# Shaping a nanobody against a virion structural protein

Let's begin with an aspartate. It sits in a loop of our target, a virion structural protein from Paracoccaceae, and belongs to an acidic cluster facing the nanobody. Every structure and outcome here comes from computational prediction, assessed at the binding interface, and none is measured.

Here is the target: MAIKKSTYTGGNGRSQLPSPYVANVATEVLITHNFREAIATTDILELAYLPAYCRILDATIVAVGTGDADVDVGFMTGEVGSPDADRTSGDEIFDGVTPTTETSAPLIDLAGLASSEIPRSIGVVFTEAVSANPANRLVLRLRYATGS

And here is the starting nanobody: QVQLQESGGGLVQAGGSLTLSCAVSGLTYPISAAGWFRQAPGKEREFVAAIKWEKGTKYYTDSVKGRFTISRDNAKNTVFLQMNSLKPEDTAVYYCAADTDKEHGYFGKEKVYDYWGQGTQVTVSS

Computed backbone of the complex, before any changes:
Amino acid sequence: MAIKKSTYTGGNGRSQLPSPYVANVATEVLITHNFREAIATTDILELAYLPAYCRILDATIVAVGTGDADVDVGFMTGEVGSPDADRTSGDEIFDGVTPTTETSAPLIDLAGLASSEIPRSIGVVFTEAVSANPANRLVLRLRYATGS
Amino acid sequence: QVQLQESGGGLVQAGGSLTLSCAVSGLTYPISAAGWFRQAPGKEREFVAAIKWEKGTKYYTDSVKGRFTISRDNAKNTVFLQMNSLKPEDTAVYYCAADTDKEHGYFGKEKVYDYWGQGTQVTVSS
């Protein structure tokens, strides 16, 4: 098992999700990951760090070149960026979704998610291996805010 | 107490097929996910396949994709592994595992699973 990194979590450190400055003001970002390296079914892609006190209002995913793989997207355990091999990734945002069709997370699922007092990693797990091809990519559009 | 009992292992020639089954008994909580791991002599135990119980989403390690199929029977709390086109490299002790905590989520990692079977030997001869 390996924790694979995106530009937002392990690249040159130039990209991070902004913290919302004012409660209940939505922030929206496009998070793109190019598949420069293969991702095994046992790997976790640490895609981005959701800032503390944020909850997700909307999430839309699409991918090119993932073959027959479906995805789980959720919160990773452990400290953001940590290489701890015991970390896991959930499916609270997307649960076994086919990403080759642009898909939004169900509103009822997002409404049930709590914020956290600490930053949390958004992780991606694939049901089948994804081959390395830097022309292929996964895009997550995320809308989030601080507040209840 | 929770028990997992594997069956269906044995000796088979390369290219052959086997079906493993794992009956889960003594549960206090419903199964959230179940999986198969294997350990070849002298190697660490590795992930083979997993299934989410409610939705039936299936996960496979790359080396078994297209040859192995995981499935479950909800009424009997039983998980299966259909192994086709077996190769000598598939020789291992196969372990069934089950998770009852829906918050775990990542099923390729051994520490997610609360309960383990004793293992069943699969031997593939050339």
């Amino acid at each position: 098992m390996a924790i694979k990194k995106s530009t937002y979590t392990g690249g040159n450190g130039r990209s991070q999700l902004p913290s919302p400055y004012v409660a209940n003001v939505a922030t929206e970002v496009l998070i793109t990951h190019n598949f420069r390296e293969a991702i095994a079914t046992t790997d976790i892609l640490e895609l981005a760090y959701l800032p503390a006190y944020c909850r997700i209002l909307d999430a839309t995913i699409v991918a090119v070149g993932t073959g027959d793989a479906d995805v789980d997207v959720g919160f990773m355990t452990g400290e953001v960026g940590s290489p701890d091999a015991d970390r896991t990734s959930g499916d609270e945002i997307f649960d076994g979704v086919t990403p080759t069709t642009e898909t939004s997370a169900p509103l009822i699922d997002l409404a049930g998610l709590a914020s956290s007092e600490i930053p949390r990693s958004i992780g991606v797990v694939f049901t089948e291996a994804v081959s390395a091809n830097p022309a292929n990519r996964l895009v997550l559009r995320l809308r989030y805010a601080t507040g209840s | 107490q929770v028990q997992l009992q594997e069956s269906g292992g044995g000796l088979v020639q390369a290219g052959g097929s086997l079906t493993l089954s794992c009956a889960v008994s003594g549960l206090t909580y419903p199964i959230s996910a179940a999986g198969w791991f294997r350990q070849a002599p002298g190697k660490e135990r590795e992930f083979v396949a997993a299934i989410k119980w409610e939705k039936g989403t299936k996960y496979y390690t790359d080396s078994v994709k297209g040859r192995f199929t995981i499935s479950r029977d909800n009424a009997k709390n039983t998980v299966f592994l259909q192994m086709n086109s077996l190769k000598p490299e598939d020789t291992a002790v196969y372990y069934c595992a089950a998770d009852t905590d829906k918050e775990h989520g990542y099923f390729g990692k051994e520490k997610v699973y609360d309960y383990w079977g004793q293992g069943t030997q699969v031997t593939v001869s050339s």

Numbering runs sequentially along each chain, without an antibody scheme. Our aspartate is Asp91, and along with target Asp72 and Asp95 it forms salt bridges to the binder's Lys52. Each trial mutates the best design so far, which we call the parent.

Trial 1. Think of arginine in place of Gly105, in CDR3, as a predicted upgrade to binding. Glycine only grazes the target, whereas arginine rests against target Gly90 and Asp91 and forms a salt bridge with the latter. That charge pairing seems to outweigh a lost backbone hydrogen bond between binder Tyr106 and target Ser89. We carry the mutation forward.

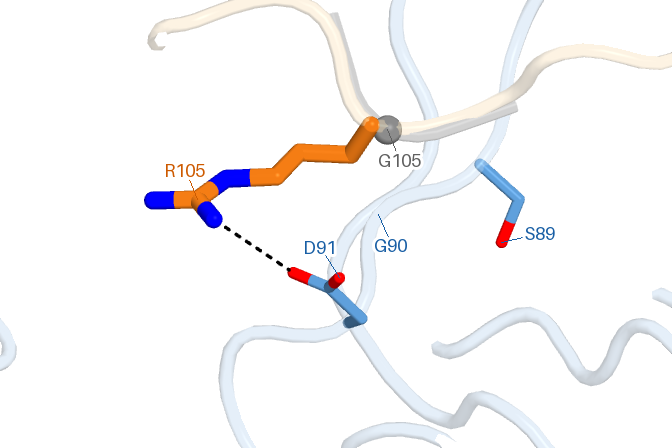
Arginine (orange) in place of Gly105 (gray), with target Ser89, Gly90 and Asp91 in blue. Each close-up shows one of several predicted models, with close polar atoms joined by dashes; some don't hold up in repeat predictions, and the text doesn't count them.

Trial 2. Now phenylalanine in place of Tyr59, in CDR2, with histidine in place of Arg105. The computed verdict: a gain. Without its hydroxyl, ring 59 leaves target Asp72 and adds Phe126 to its contacts with Thr41 and Thr127. Histidine stays against target Gly90 and trades the Asp91 salt bridge for a hydrogen bond. We cannot divide the credit, and both mutations enter the parent.

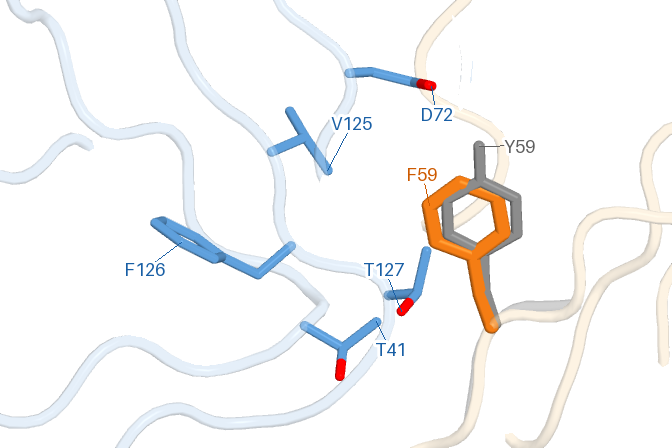
Phenylalanine in place of Tyr59, with target Thr41, Asp72, Phe126 and Thr127.

Trial 3. Give this binder methionine in place of Phe59 and serine in place of Tyr106, in CDR3, and it is predicted to bind far less strongly. Methionine keeps only target Thr127. Tyr106 lies across target Met1, Thr42, Ile44, Thr88 and Val125; serine retains Thr88 and shifts the hydrogen bond from the backbone of Thr42 to that of Ser89. Lost packing at either position could be responsible. The parent stands.

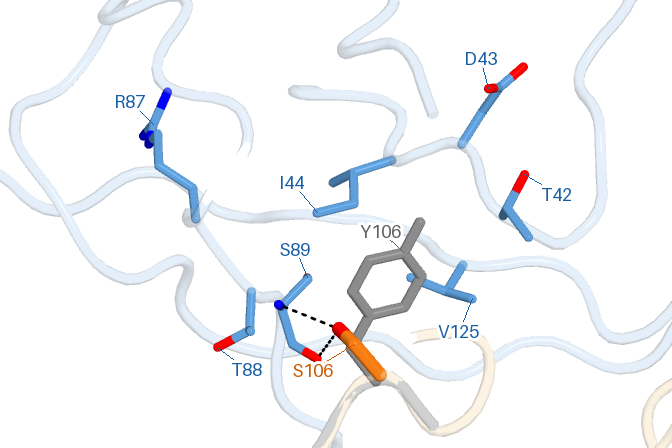
Serine in place of Tyr106, with target Thr42, Ile44, Thr88, Ser89 and Val125.

Trial 4. What does asparagine in place of Tyr106 do to predicted binding? Essentially nothing. It gives up target Met1, Thr42 and Val125, but keeps Ile44 and Thr88 and hydrogen-bonds to the Ser89 backbone. Nearby, binder His105 loses its bond to target Asp91, while binder Lys109 gains one to the backbone of target Arg87. The exchanges apparently balance, and we keep tyrosine.

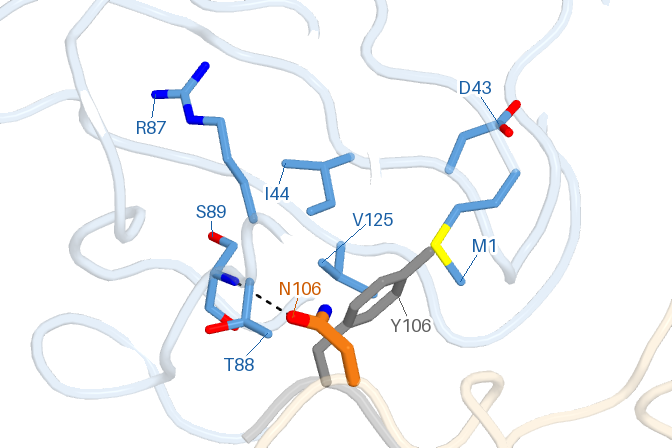
Asparagine in place of Tyr106, with target Ile44, Thr88, Ser89 and Val125.

Trial 5. Taken alone, arginine in place of Lys55, in CDR2, is expected to bind less tightly than the parent. Lysine hydrogen-bonds to the backbone of target Asp95. Arginine instead leans on that residue and forms a salt bridge, while binder Tyr106 slips off target Met1. Perhaps the new charge pair cannot repay those losses, since charged groups must shed water to meet. Lysine stays.

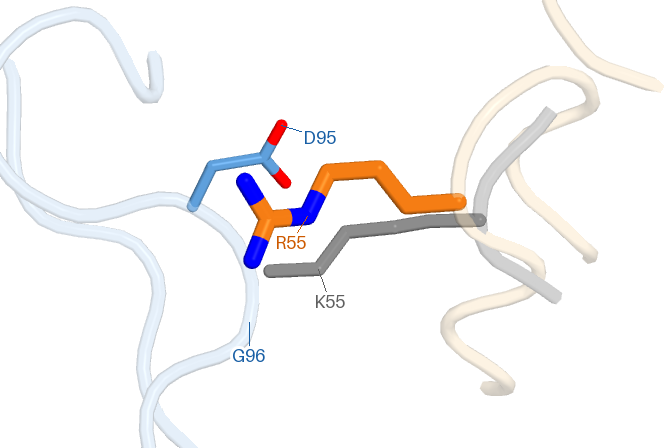
Arginine in place of Lys55, with target Asp95 and Gly96.

Trial 6. If we put valine in place of Lys111, in CDR3, modelled binding is badly compromised. Lysine lies against target Asp86, its salt-bridge partner in the starting design. Valine makes no lasting contact, and binder Phe59 also loses target Thr41. This acidic spot probably needs a long, positive side chain, so we keep the parent.

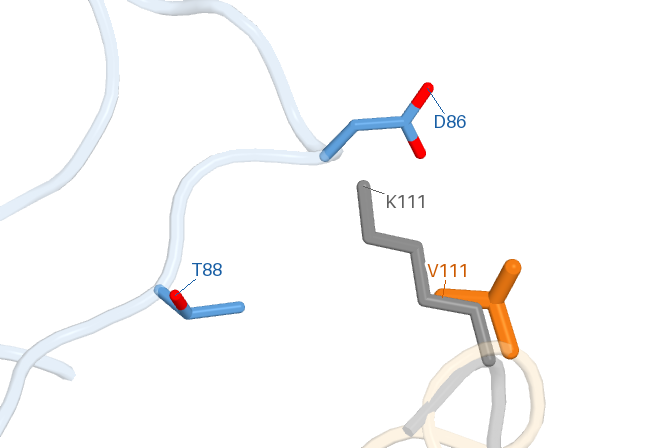
Valine in place of Lys111, with target Asp86 and Thr88.

Trial 7. Think of histidine in place of Tyr106 as an upgrade to computed binding. Histidine preserves the hydrogen bond to the target's Thr42 backbone and the packing against Ile44, Thr88 and Val125, though it leaves Met1. Binder Lys109 also picks up target Thr88. A smaller polar ring may simply fit this spot more comfortably. This becomes the parent.

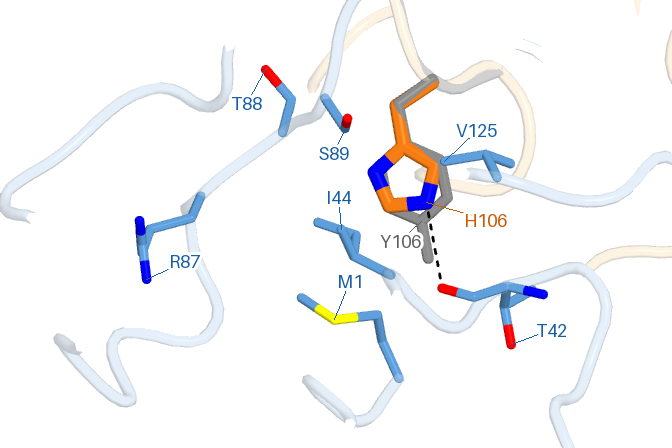
Histidine in place of Tyr106, with target Thr42, Ile44, Thr88 and Val125.

Trial 8. Next, asparagine in place of Thr57, in CDR2. The predicted verdict: a large loss. Threonine merely brushes target Gly96 and Thr127, and asparagine brushes only Gly96. Elsewhere, the binder's framework Asp62 leaves target Ala129, and its Lys109 reaches target Met1. These small shifts do not explain so large a drop. Threonine stays.

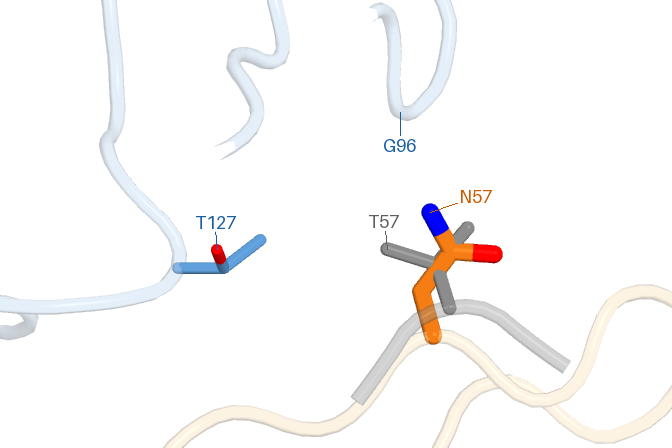
Asparagine in place of Thr57, with target Gly96 and Thr127.

Trial 9. Give the binder asparagine in place of His105, and it is expected to bind less strongly. Both side chains sit against target Gly90, but only histidine hydrogen-bonds to Asp91. Recall that arginine also engages Asp91 when it improves on glycine, so reaching our aspartate looks like this position's job. We keep histidine.

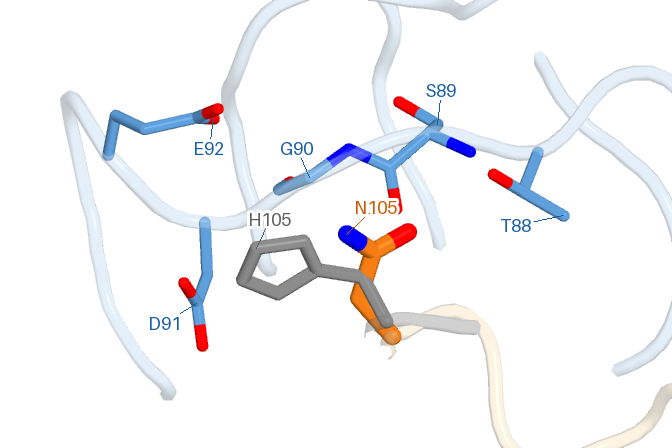
Asparagine in place of His105, with target Ser89, Gly90 and Asp91.

Trial 10. What do arginine in place of His105 and asparagine in place of Lys109, both in CDR3, do to predicted binding? They reduce it. Arginine restores the salt bridge to target Asp91. But Lys109 bonds to the target's Ala85 backbone and lies along Asp86 and Thr88, a loop that asparagine hardly reaches. That loss is a plausible cause, though the pair does not isolate it. Neither mutation is kept.

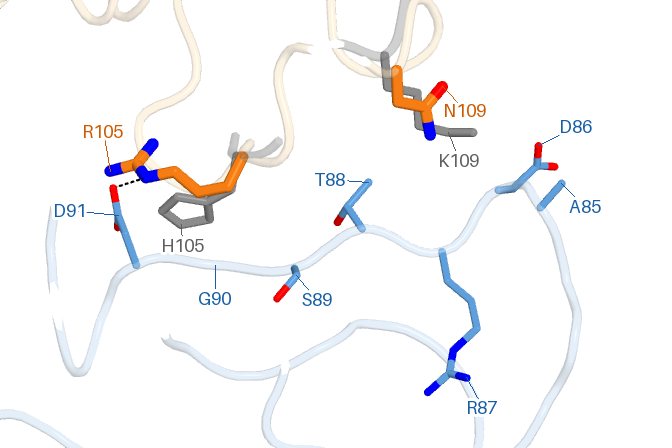
Arginine in place of His105 and asparagine in place of Lys109, with the target stretch from Ala85 to Asp91.

Trial 11. On its own, leucine in place of Phe59 is predicted to bind far less tightly than the parent. Leucine holds target Thr41 but loses Phe126 and Thr127. The change spreads: binder Tyr60 and His106 lose their hydrogen bonds to the target backbone, and binder Asp62 leaves target Ala129. Being hydrophobic seems insufficient here, and the flat ring may help seat its neighbours. Phenylalanine stays.

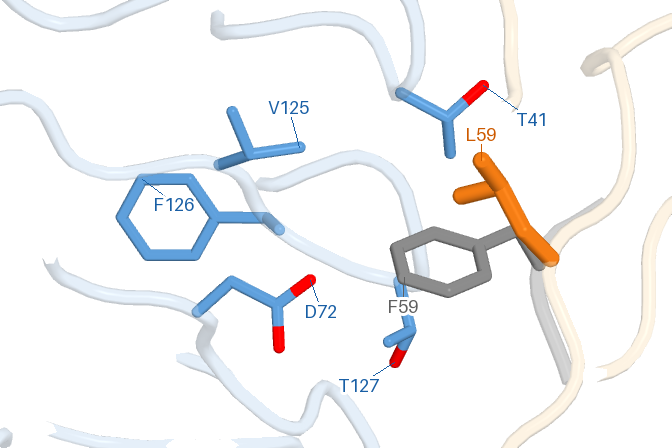
Leucine in place of Phe59, with target Thr41, Phe126 and Thr127.

Trial 12. If we put valine in place of His106, computed binding suffers severely. Valine touches target Ile44, Thr88 and Ser89, but misses Val125, and its side chain cannot hydrogen-bond to Thr42. Binder His105 also loses its bond to target Asp91. Tyrosine, histidine and asparagine all offer the target backbone a polar partner, which may be what valine lacks. The parent stands.

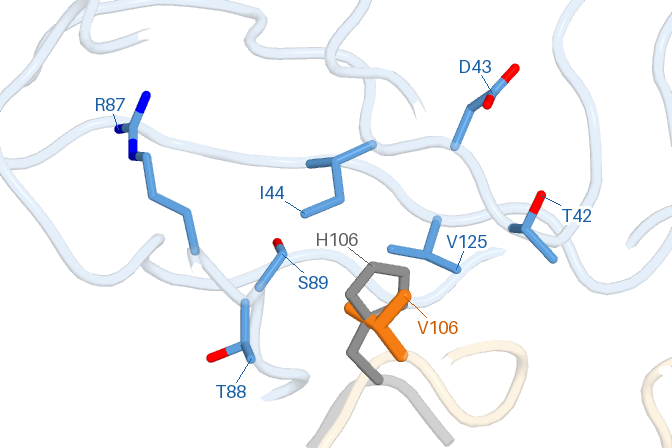
Valine in place of His106, with target Thr42, Ile44, Thr88, Ser89 and Val125.

Trial 13. Think of histidine in place of Gly108 with alanine in place of Val112, both in CDR3, as a steep downgrade to predicted binding. Neither position makes firm contact, before or after. Yet binder Phe59, Tyr60 and Asp62 lose contacts with target Thr41, Thr127 and Ala129, respectively. Either mutation might reshape the loop and shift how the nanobody sits. We keep neither.

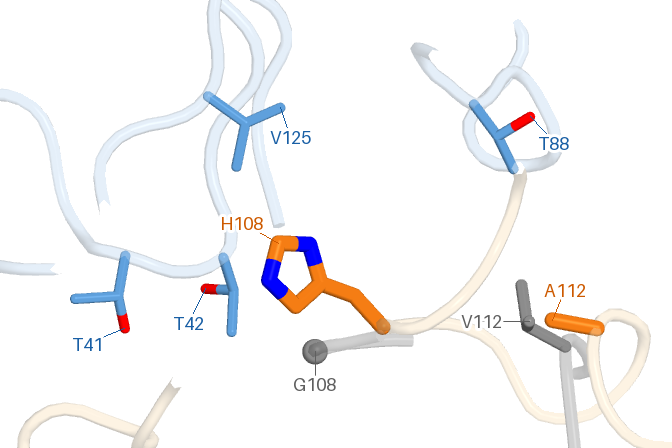
Histidine in place of Gly108 and alanine in place of Val112, with target Thr41, Thr42, Thr88 and Val125.

Trial 14. Now tyrosine in place of Phe59, with proline in place of Val112. The modelled verdict: a heavy loss. Tyrosine regains its hydrogen bond to target Asp72 but gives up Thr41 and Phe126. Proline settles against target Thr88, while binder His106 loses its bond to the target's Thr42 backbone. The hydroxyl, proline's rigidity or both could be responsible. The parent is unchanged.

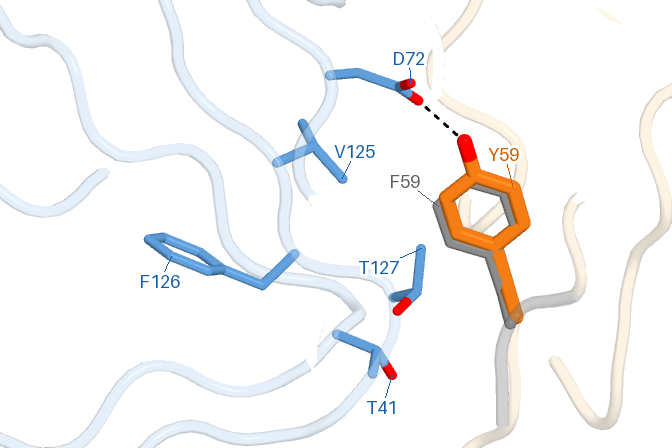
Tyrosine in place of Phe59, with target Thr41, Asp72, Phe126 and Thr127.

Trial 15. Give the binder asparagine in place of His106 and tyrosine in place of neighbouring Phe107, and it is predicted to bind less strongly. Neither ring at 107 holds on to the target. Asparagine again bonds to the target's Ser89 backbone instead of Thr42 and misses Val125, while binder His105 loses its bond to target Asp91. Since asparagine only matches tyrosine at 106, which histidine beats, it could account for the drop, though 107 is never tested alone. We keep the parent.

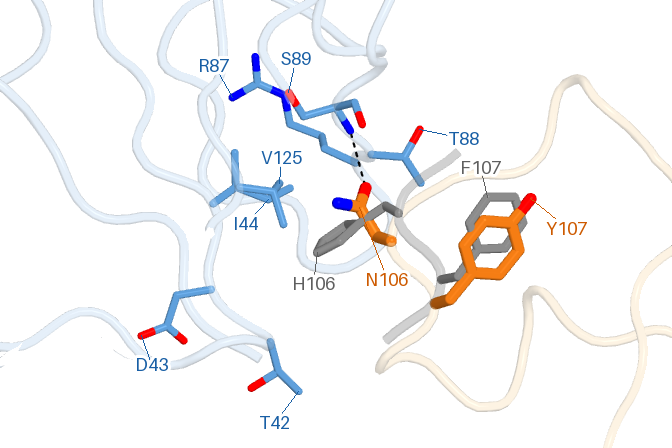
Asparagine in place of His106 and tyrosine in place of Phe107, with target Thr42, Ile44, Thr88 and Ser89.

So the best design is the one from trial 7, carrying phenylalanine in place of Tyr59, histidine in place of Gly105 and histidine in place of Tyr106. Its predicted binding is far better than the starting nanobody's, and its interface is modelled with confidence.

Here is its sequence: QVQLQESGGGLVQAGGSLTLSCAVSGLTYPISAAGWFRQAPGKEREFVAAIKWEKGTKFYTDSVKGRFTISRDNAKNTVFLQMNSLKPEDTAVYYCAADTDKEHHHFGKEKVYDYWGQGTQVTVSS

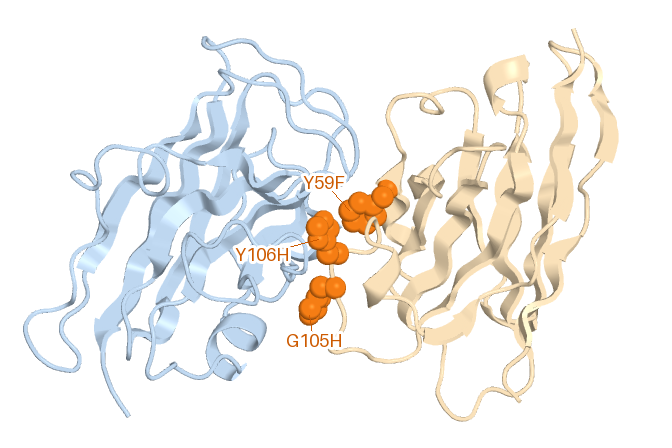
The whole final complex, with the target pale blue, the binder pale orange and the side chains that differ from the start as orange spheres.

What, then, does this target want from a binder? The predictions favor phenylalanine at 59, spanning target Thr41, Phe126 and Thr127. At 105 they favor a side chain that reaches target Asp91, as histidine and arginine do. At 106 they favor histidine, a compact polar ring that bonds to the target's Thr42 backbone while covering Ile44, Thr88 and Val125.

Around these, they favor keeping lysines: 55 near target Asp95, and 109 and 111 along the target's Asp86 loop. The binder's Lys52 in the acidic cluster, its Lys65 against target Glu128, and its framework Phe47, Tyr60 and Asp62 also support the modelled interface, although no trial mutates them.

The predictions argue against leucine at 59, valine at 106 or 111, and asparagine at 57 or 105, and they suggest caution at 108 and 112, even though these scarcely meet the target. They also warn against counting a new salt bridge as a gain before asking what it displaces.